The target was a DUF1330 domain-containing protein from Pseudomonadota, and the sequence used may be just one domain of it. The site was a mostly helical surface where nonpolar side chains lie among polar and charged ones.

Target sequence: MAGYIIADIKVTDPERFEEYRRLGTLATEKFGGRYLARGGAVESLEGDWLPSRLVIIGFDSFERAKAWGASMEYALARQARVDAAEFRMIVTEGPDF

Starting minibinder, 63 residues: SNYRFVDRTLKILPRRHGDRRGWIRIFAEFLAAVDAGDFKYEDSTDPEVIARNIERVARELAQ

All structures and binding outcomes here were predicted by computation, not measured.

The starting binder engaged the site with two helices. In helix 1, N2 hydrogen-bonded to the backbone of target A70, while Y3, F5, V6 and L10 together covered target M72, A75, L76, R78 and Q79. In helix 2, I24, F27 and L31 lay along the same target helix, R20 hydrogen-bonded to target Q79, and D35 formed a salt bridge with target K30. Each trial applied script-chosen mutations to the incumbent, the best design so far. Residues belong to the binder unless marked as the target's.

Trial 1, R4E+G22R+T45D, outperformed the starting design in silico. The positions, in helix 1, helix 2 and a loop, had no lasting contact with the target before or after. Nearby R21 stopped resting against target R16, which may have eased an unfavorable pairing of positive charges, but no single mutation could be credited. All three were carried forward.

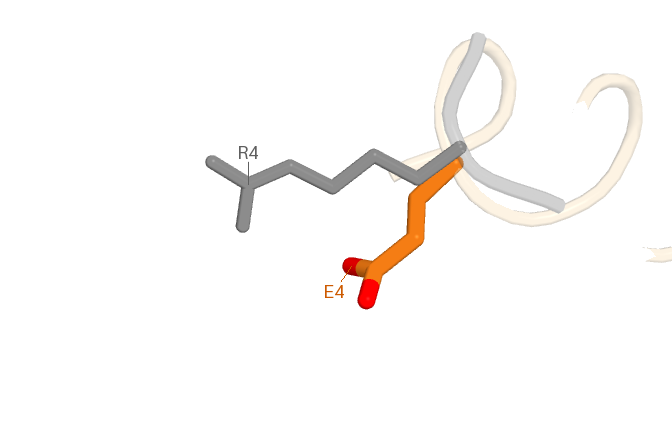
R4E is shown with the old side chain gray and the new one orange; target residues, blue in close-ups, are too distant to appear here. Here and below, any dashes link polar atoms that lie close in one sampled model; the text follows the consensus of the predictions, so the two can differ.

Trial 2, N2L+A28V+L31I, scored far below the incumbent. N2 had hydrogen-bonded to the backbone of target A70, which a leucine side chain cannot do. In helix 2, A28 had grazed target L23 and L76, and L31 had covered target M72 and L76. The variant could not be placed reliably on the target, so the missing amide and both new β-branched side chains remained suspects.

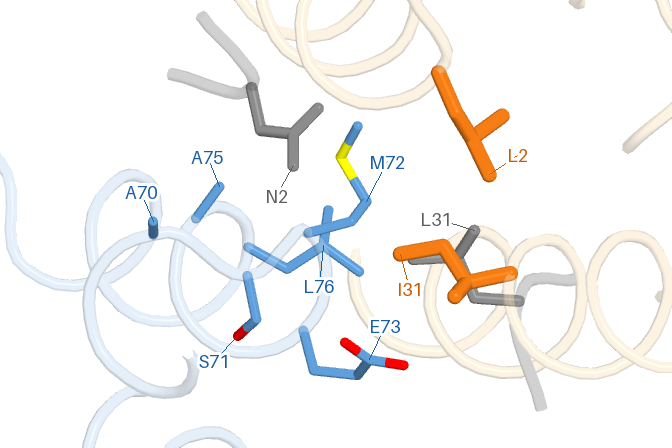
L31I and N2L are shown with target A70, S71, M72, E73, A75 and L76.

Trial 3, A28N, gave a large predicted loss, with no dependable binding mode. Alanine had sat just within reach of target L23 and L76. A larger, polar amide probably suited that spot poorly, since leucine side chains offer no hydrogen-bond partners.

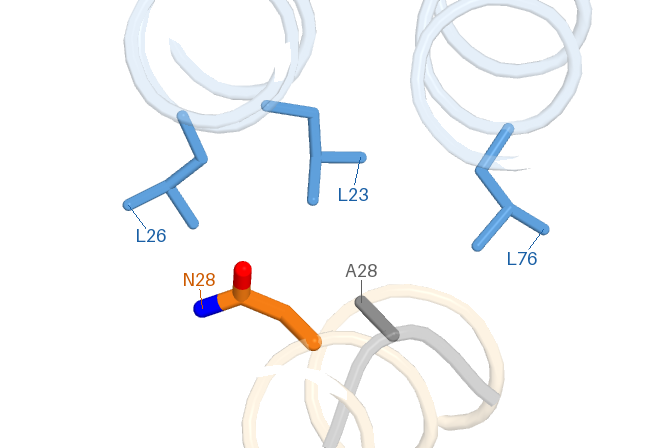
A28N appears beside target L23, L26 and L76.

In trial 4, L10Q was predicted to diminish binding sharply. This helix 1 leucine had rested against target Q79, and the variant's placement was uncertain. Although two glutamines can hydrogen-bond, the result suggested that leucine's nonpolar surface was more useful here, for the interface or for the binder's own fold.

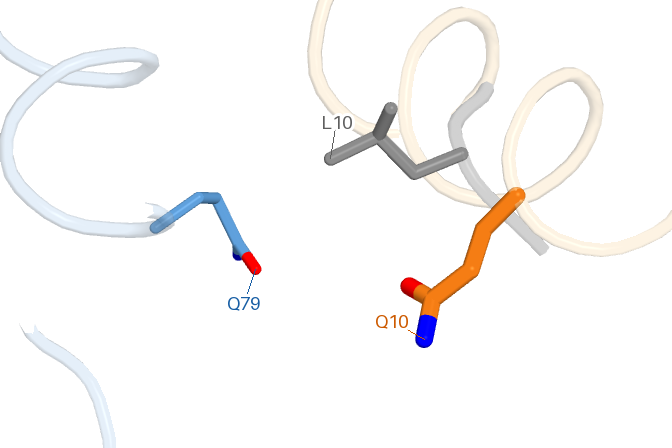
L10Q is overlaid on the earlier design's pose, next to target Q79.

Trial 5, E60R, underperformed badly in silico. E60 lay in helix 3 with no persistent target contact, yet reversing its charge left no trustworthy model of the complex. The contacts did not explain this.

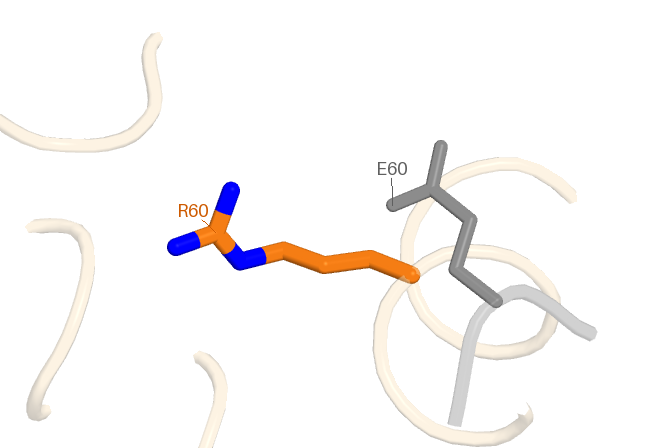
E60R is overlaid on the earlier design's pose, with no target residue near enough to draw.

Trial 6, I24V+A28S+D35E, brought a large predicted loss. These helix 2 positions had supplied packing against target Q79, a light touch on target L23 and L76, and the salt bridge to target K30, respectively. Shortening the first, making the second polar or lengthening the third could each have hurt, but they came together and the new contacts could not be resolved.

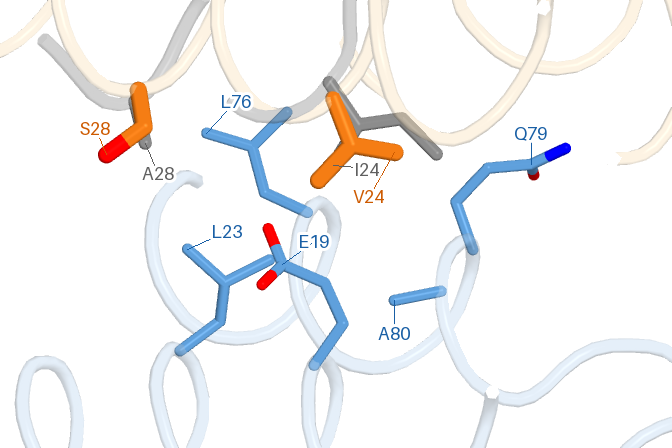
I24V and A28S are shown with target E19, L23, L76, Q79 and A80.

In trial 7, A28I scored below the incumbent. Isoleucine packed against target L23 and L76, which alanine had only brushed. V6 also reached target Q79 and I24 reached target L76, but L31 lost its hold on that leucine. The bulkier residue may have shifted how helix 2 sat, so added hydrophobic contact did not yield a better prediction.

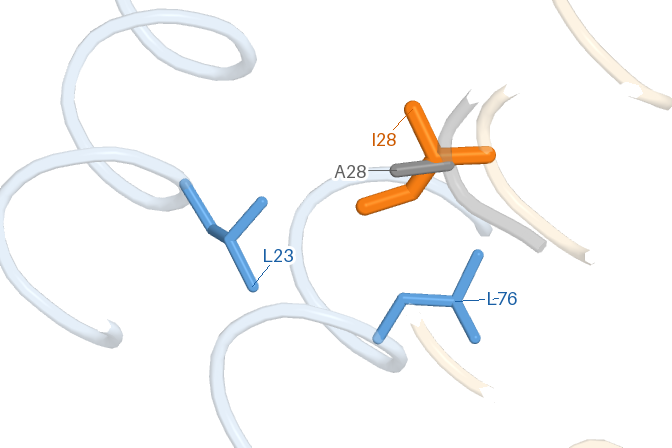
A28I is drawn with target L23 and L76.

In trial 8, F5M was predicted to boost binding. Both side chains lay against target M72 from helix 1, but with methionine, I24 gained packing against target L76 and D35 against target K30. A slimmer, flexible side chain plausibly let the rest of the interface settle closer. F5M joined the incumbent.

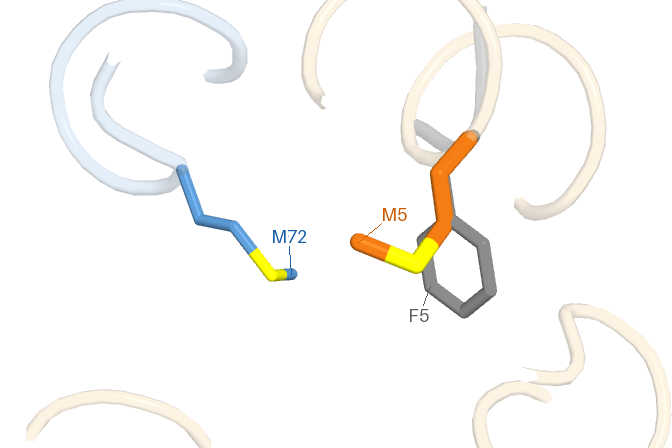
F5M is shown beside target M72.

Trial 9, K40P, underperformed in silico. This loop position stayed off the target in both designs, while D35 came near the like-charged target E73. That repulsion, or proline's restriction of the loop backbone, might account for the loss.

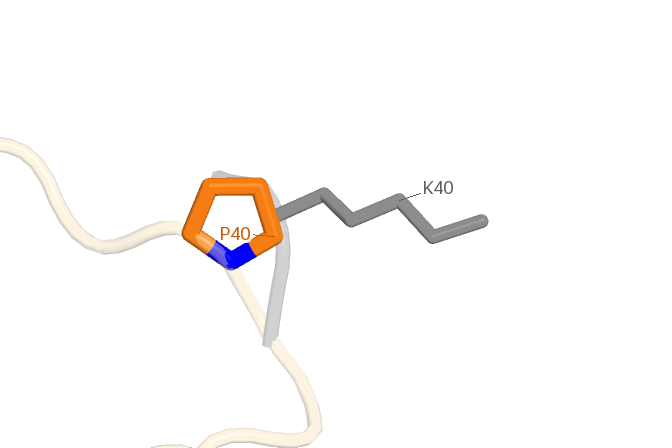
K40P is shown with no target residue in drawing range.

Trial 10, P14V, produced a predicted gain and was kept. Neither residue made steady contact with the target, so the interface offered no explanation. Position 14 lay in helix 1, and because proline lacks the backbone NH used in helical hydrogen bonds, replacing it may have steadied the helix.

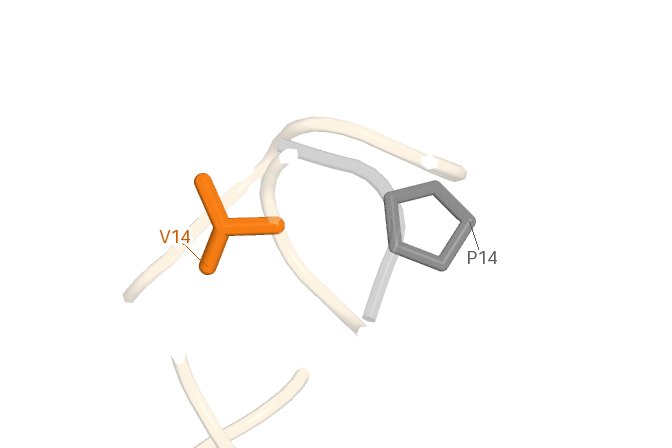
P14V appears with no target residue close enough to include.

In trial 11, M5W was predicted to bind far more weakly. Tryptophan still met target M72, but packing was lost between F27 and target M72, L31 and target E73, and D35 and target K30. All three lay along helix 2, suggesting that the large, rigid indole had propped that helix away.

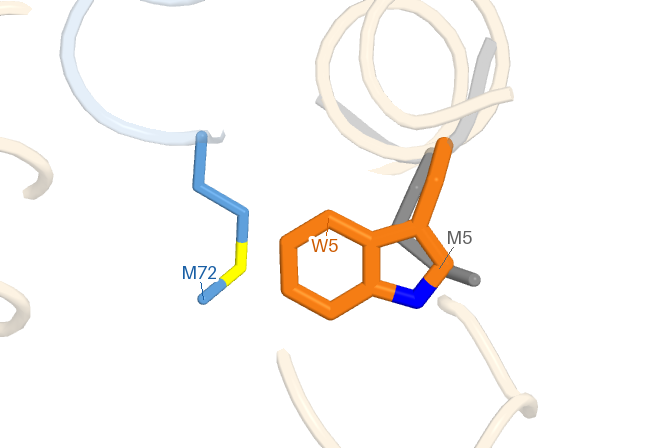
M5W is drawn next to target M72.

Trial 12, D7A+D19N+R25D, scored about level with the incumbent and was not kept. In helix 1, D7 had hydrogen-bonded to target Q79, which alanine only skimmed. Loop position 19 stayed out of contact. In helix 2, R25 had just reached target E19 and R22, whereas aspartate formed a salt bridge with that arginine while sitting near the glutamate's like charge. Y3 lost a hydrogen bond to the backbone of target G69, and I24 lost contact with target Q79. Gains and losses may have cancelled.

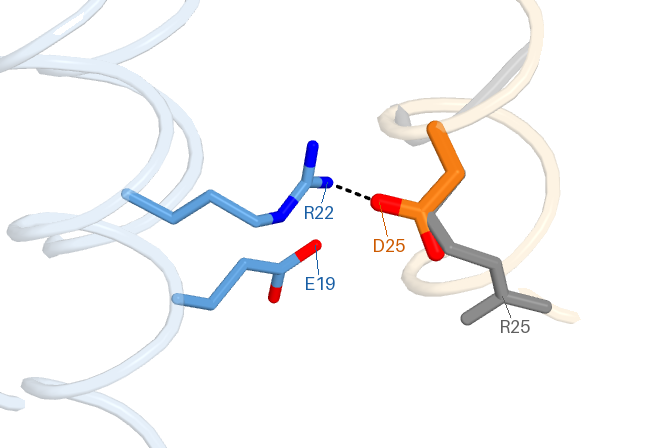
R25D is shown with target E19 and R22.

Trial 13, V6Y+I24L+D35K, scored far below the incumbent, and no reliable complex emerged. V6 had nestled among target M72, A75 and L76, and I24 against target L76, Q79 and A80. Tyrosine added bulk, leucine changed the branching, and lysine put a positive charge where D35 had paired with target K30. This trial alone could not apportion the damage.

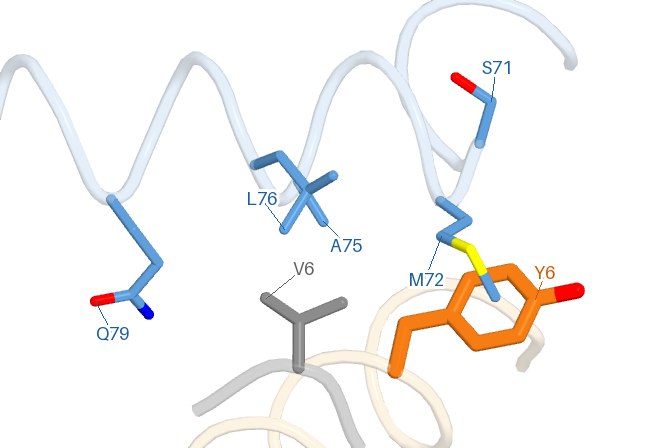
V6Y appears with target S71, M72, A75, L76 and Q79.

Trial 14, V6M, gave a large predicted loss. Methionine kept valine's partners and extended to target Q79, which Y3 now also touched. However, Y3 lost its hydrogen bond to the backbone of target G69, and D35 its packing against target K30. The longer side chain seemingly fitted only by disturbing contacts elsewhere.

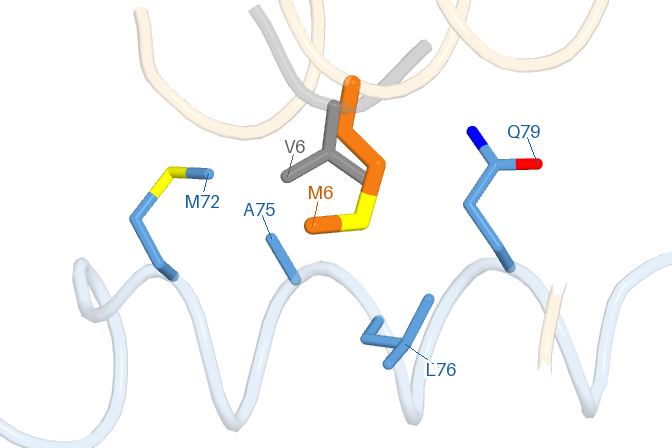
V6M is shown among target M72, A75, L76 and Q79.

Trial 15, M5F+D7A+D45S, left predicted binding about unchanged, and the incumbent stayed. Phenylalanine still covered target M72, and loop position 45 remained off the interface. Alanine gave up D7's hydrogen bond to target Q79, but Y3 switched its own from target G69 to target Q79, perhaps compensating. F27 lost contact with target M72. Methionine's earlier advantage at position 5 may have depended on context or been offset by the other mutations.

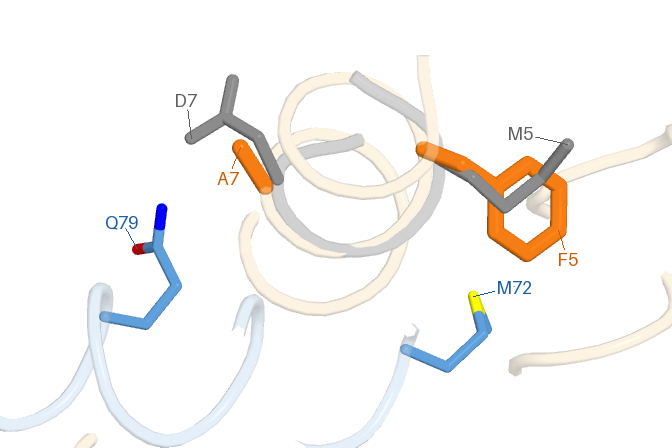
M5F and D7A are drawn with target M72 and Q79.

In trial 16, V6Y alone underperformed heavily in silico. Valine's seat on target M72, A75 and L76 gave way to an uncertain placement. This mutation was therefore enough to produce a loss like that in trial 13, though that did not clear I24L or D35K.

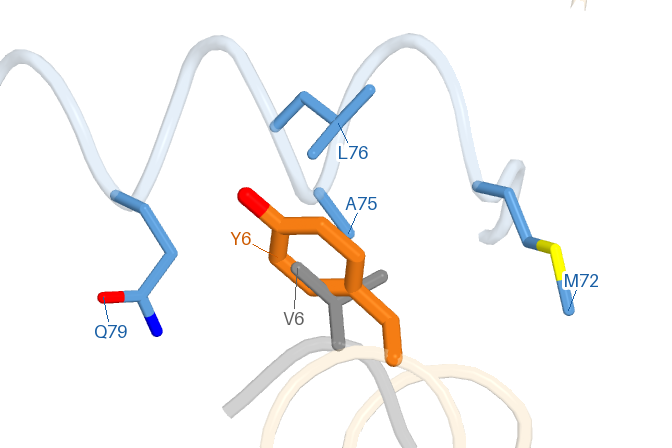
V6Y is shown beside target M72, A75, L76 and Q79.

In trial 17, V6F was predicted to diminish binding greatly, with no convincing bound arrangement. Phenylalanine lacks tyrosine's hydroxyl, so polarity was an unlikely common cause. Together with V6M, this pointed to limited room between position 6 and target M72, A75 and L76.

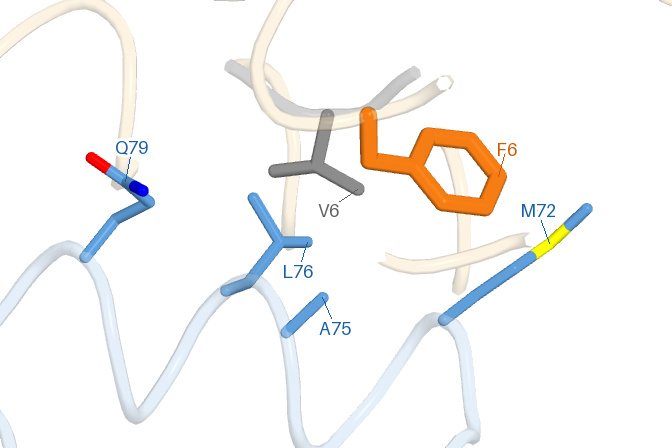
V6F appears with target M72, A75, L76 and Q79.

Trial 18, N2S+D7G+R20N, scored below the incumbent. Serine preserved the hydrogen bond to the backbone of target A70 and the contact with target M72, but not that with target S71. Glycine lost D7's hydrogen bond to target Q79. Asparagine lost R20's bonds to both the side chain and backbone of target Q79, though it also escaped the like charge of target R16. Y3 lost its bond to target G69 and leaned on target Q79, which I24 left. Stripping hydrogen bonds from target Q79 was a plausible cause, as was placing flexible glycine in a helix.

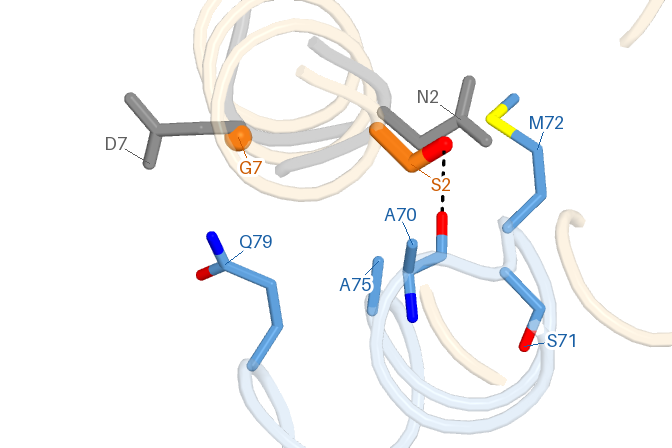
N2S and D7G are shown with target A70, S71, M72, A75 and Q79.

The best design overall came from trial 10 and carried R4E+F5M+P14V+G22R+T45D. It far outperformed the start in silico, and its interface was modelled with confidence.

Final sequence: SNYEMVDRTLKILVRRHGDRRRWIRIFAEFLAAVDAGDFKYEDSDDPEVIARNIERVARELAQ

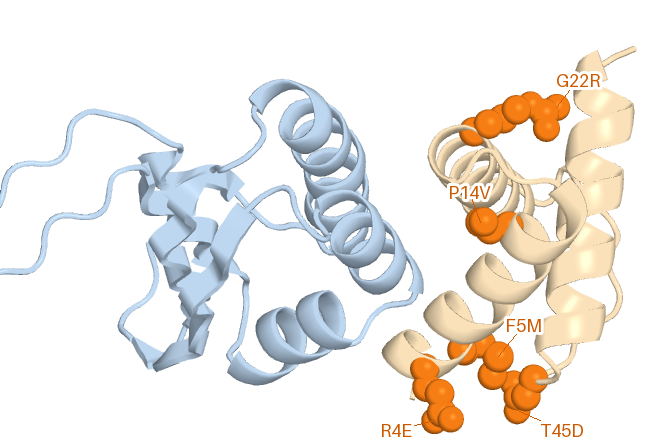
The whole final complex is shown with the target pale blue, the binder pale orange and the side chains that differ from the start as orange spheres.

The predictions favored a closely fitted nonpolar face over target M72, A75 and L76. That meant compact valine at position 6, flexible methionine at 5 (with phenylalanine workable) and small alanine at 28, alongside I24, F27 and L31, which were never varied alone. Leucine was preferred to glutamine at 10, against target Q79. Polar contacts surrounded this face in the best design: N2 and Y3 bonded to the target backbone, D7 and R20 to target Q79, and acidic D35 paired with target K30. Their separate contributions were not isolated, and D7 appeared replaceable by alanine in combination with other mutations.

The predictions disfavored larger side chains at 6, tryptophan at 5, and polar or bulky residues at 28. Away from the interface, they favored keeping glutamate over arginine at 60 and avoiding proline at 14 and 40.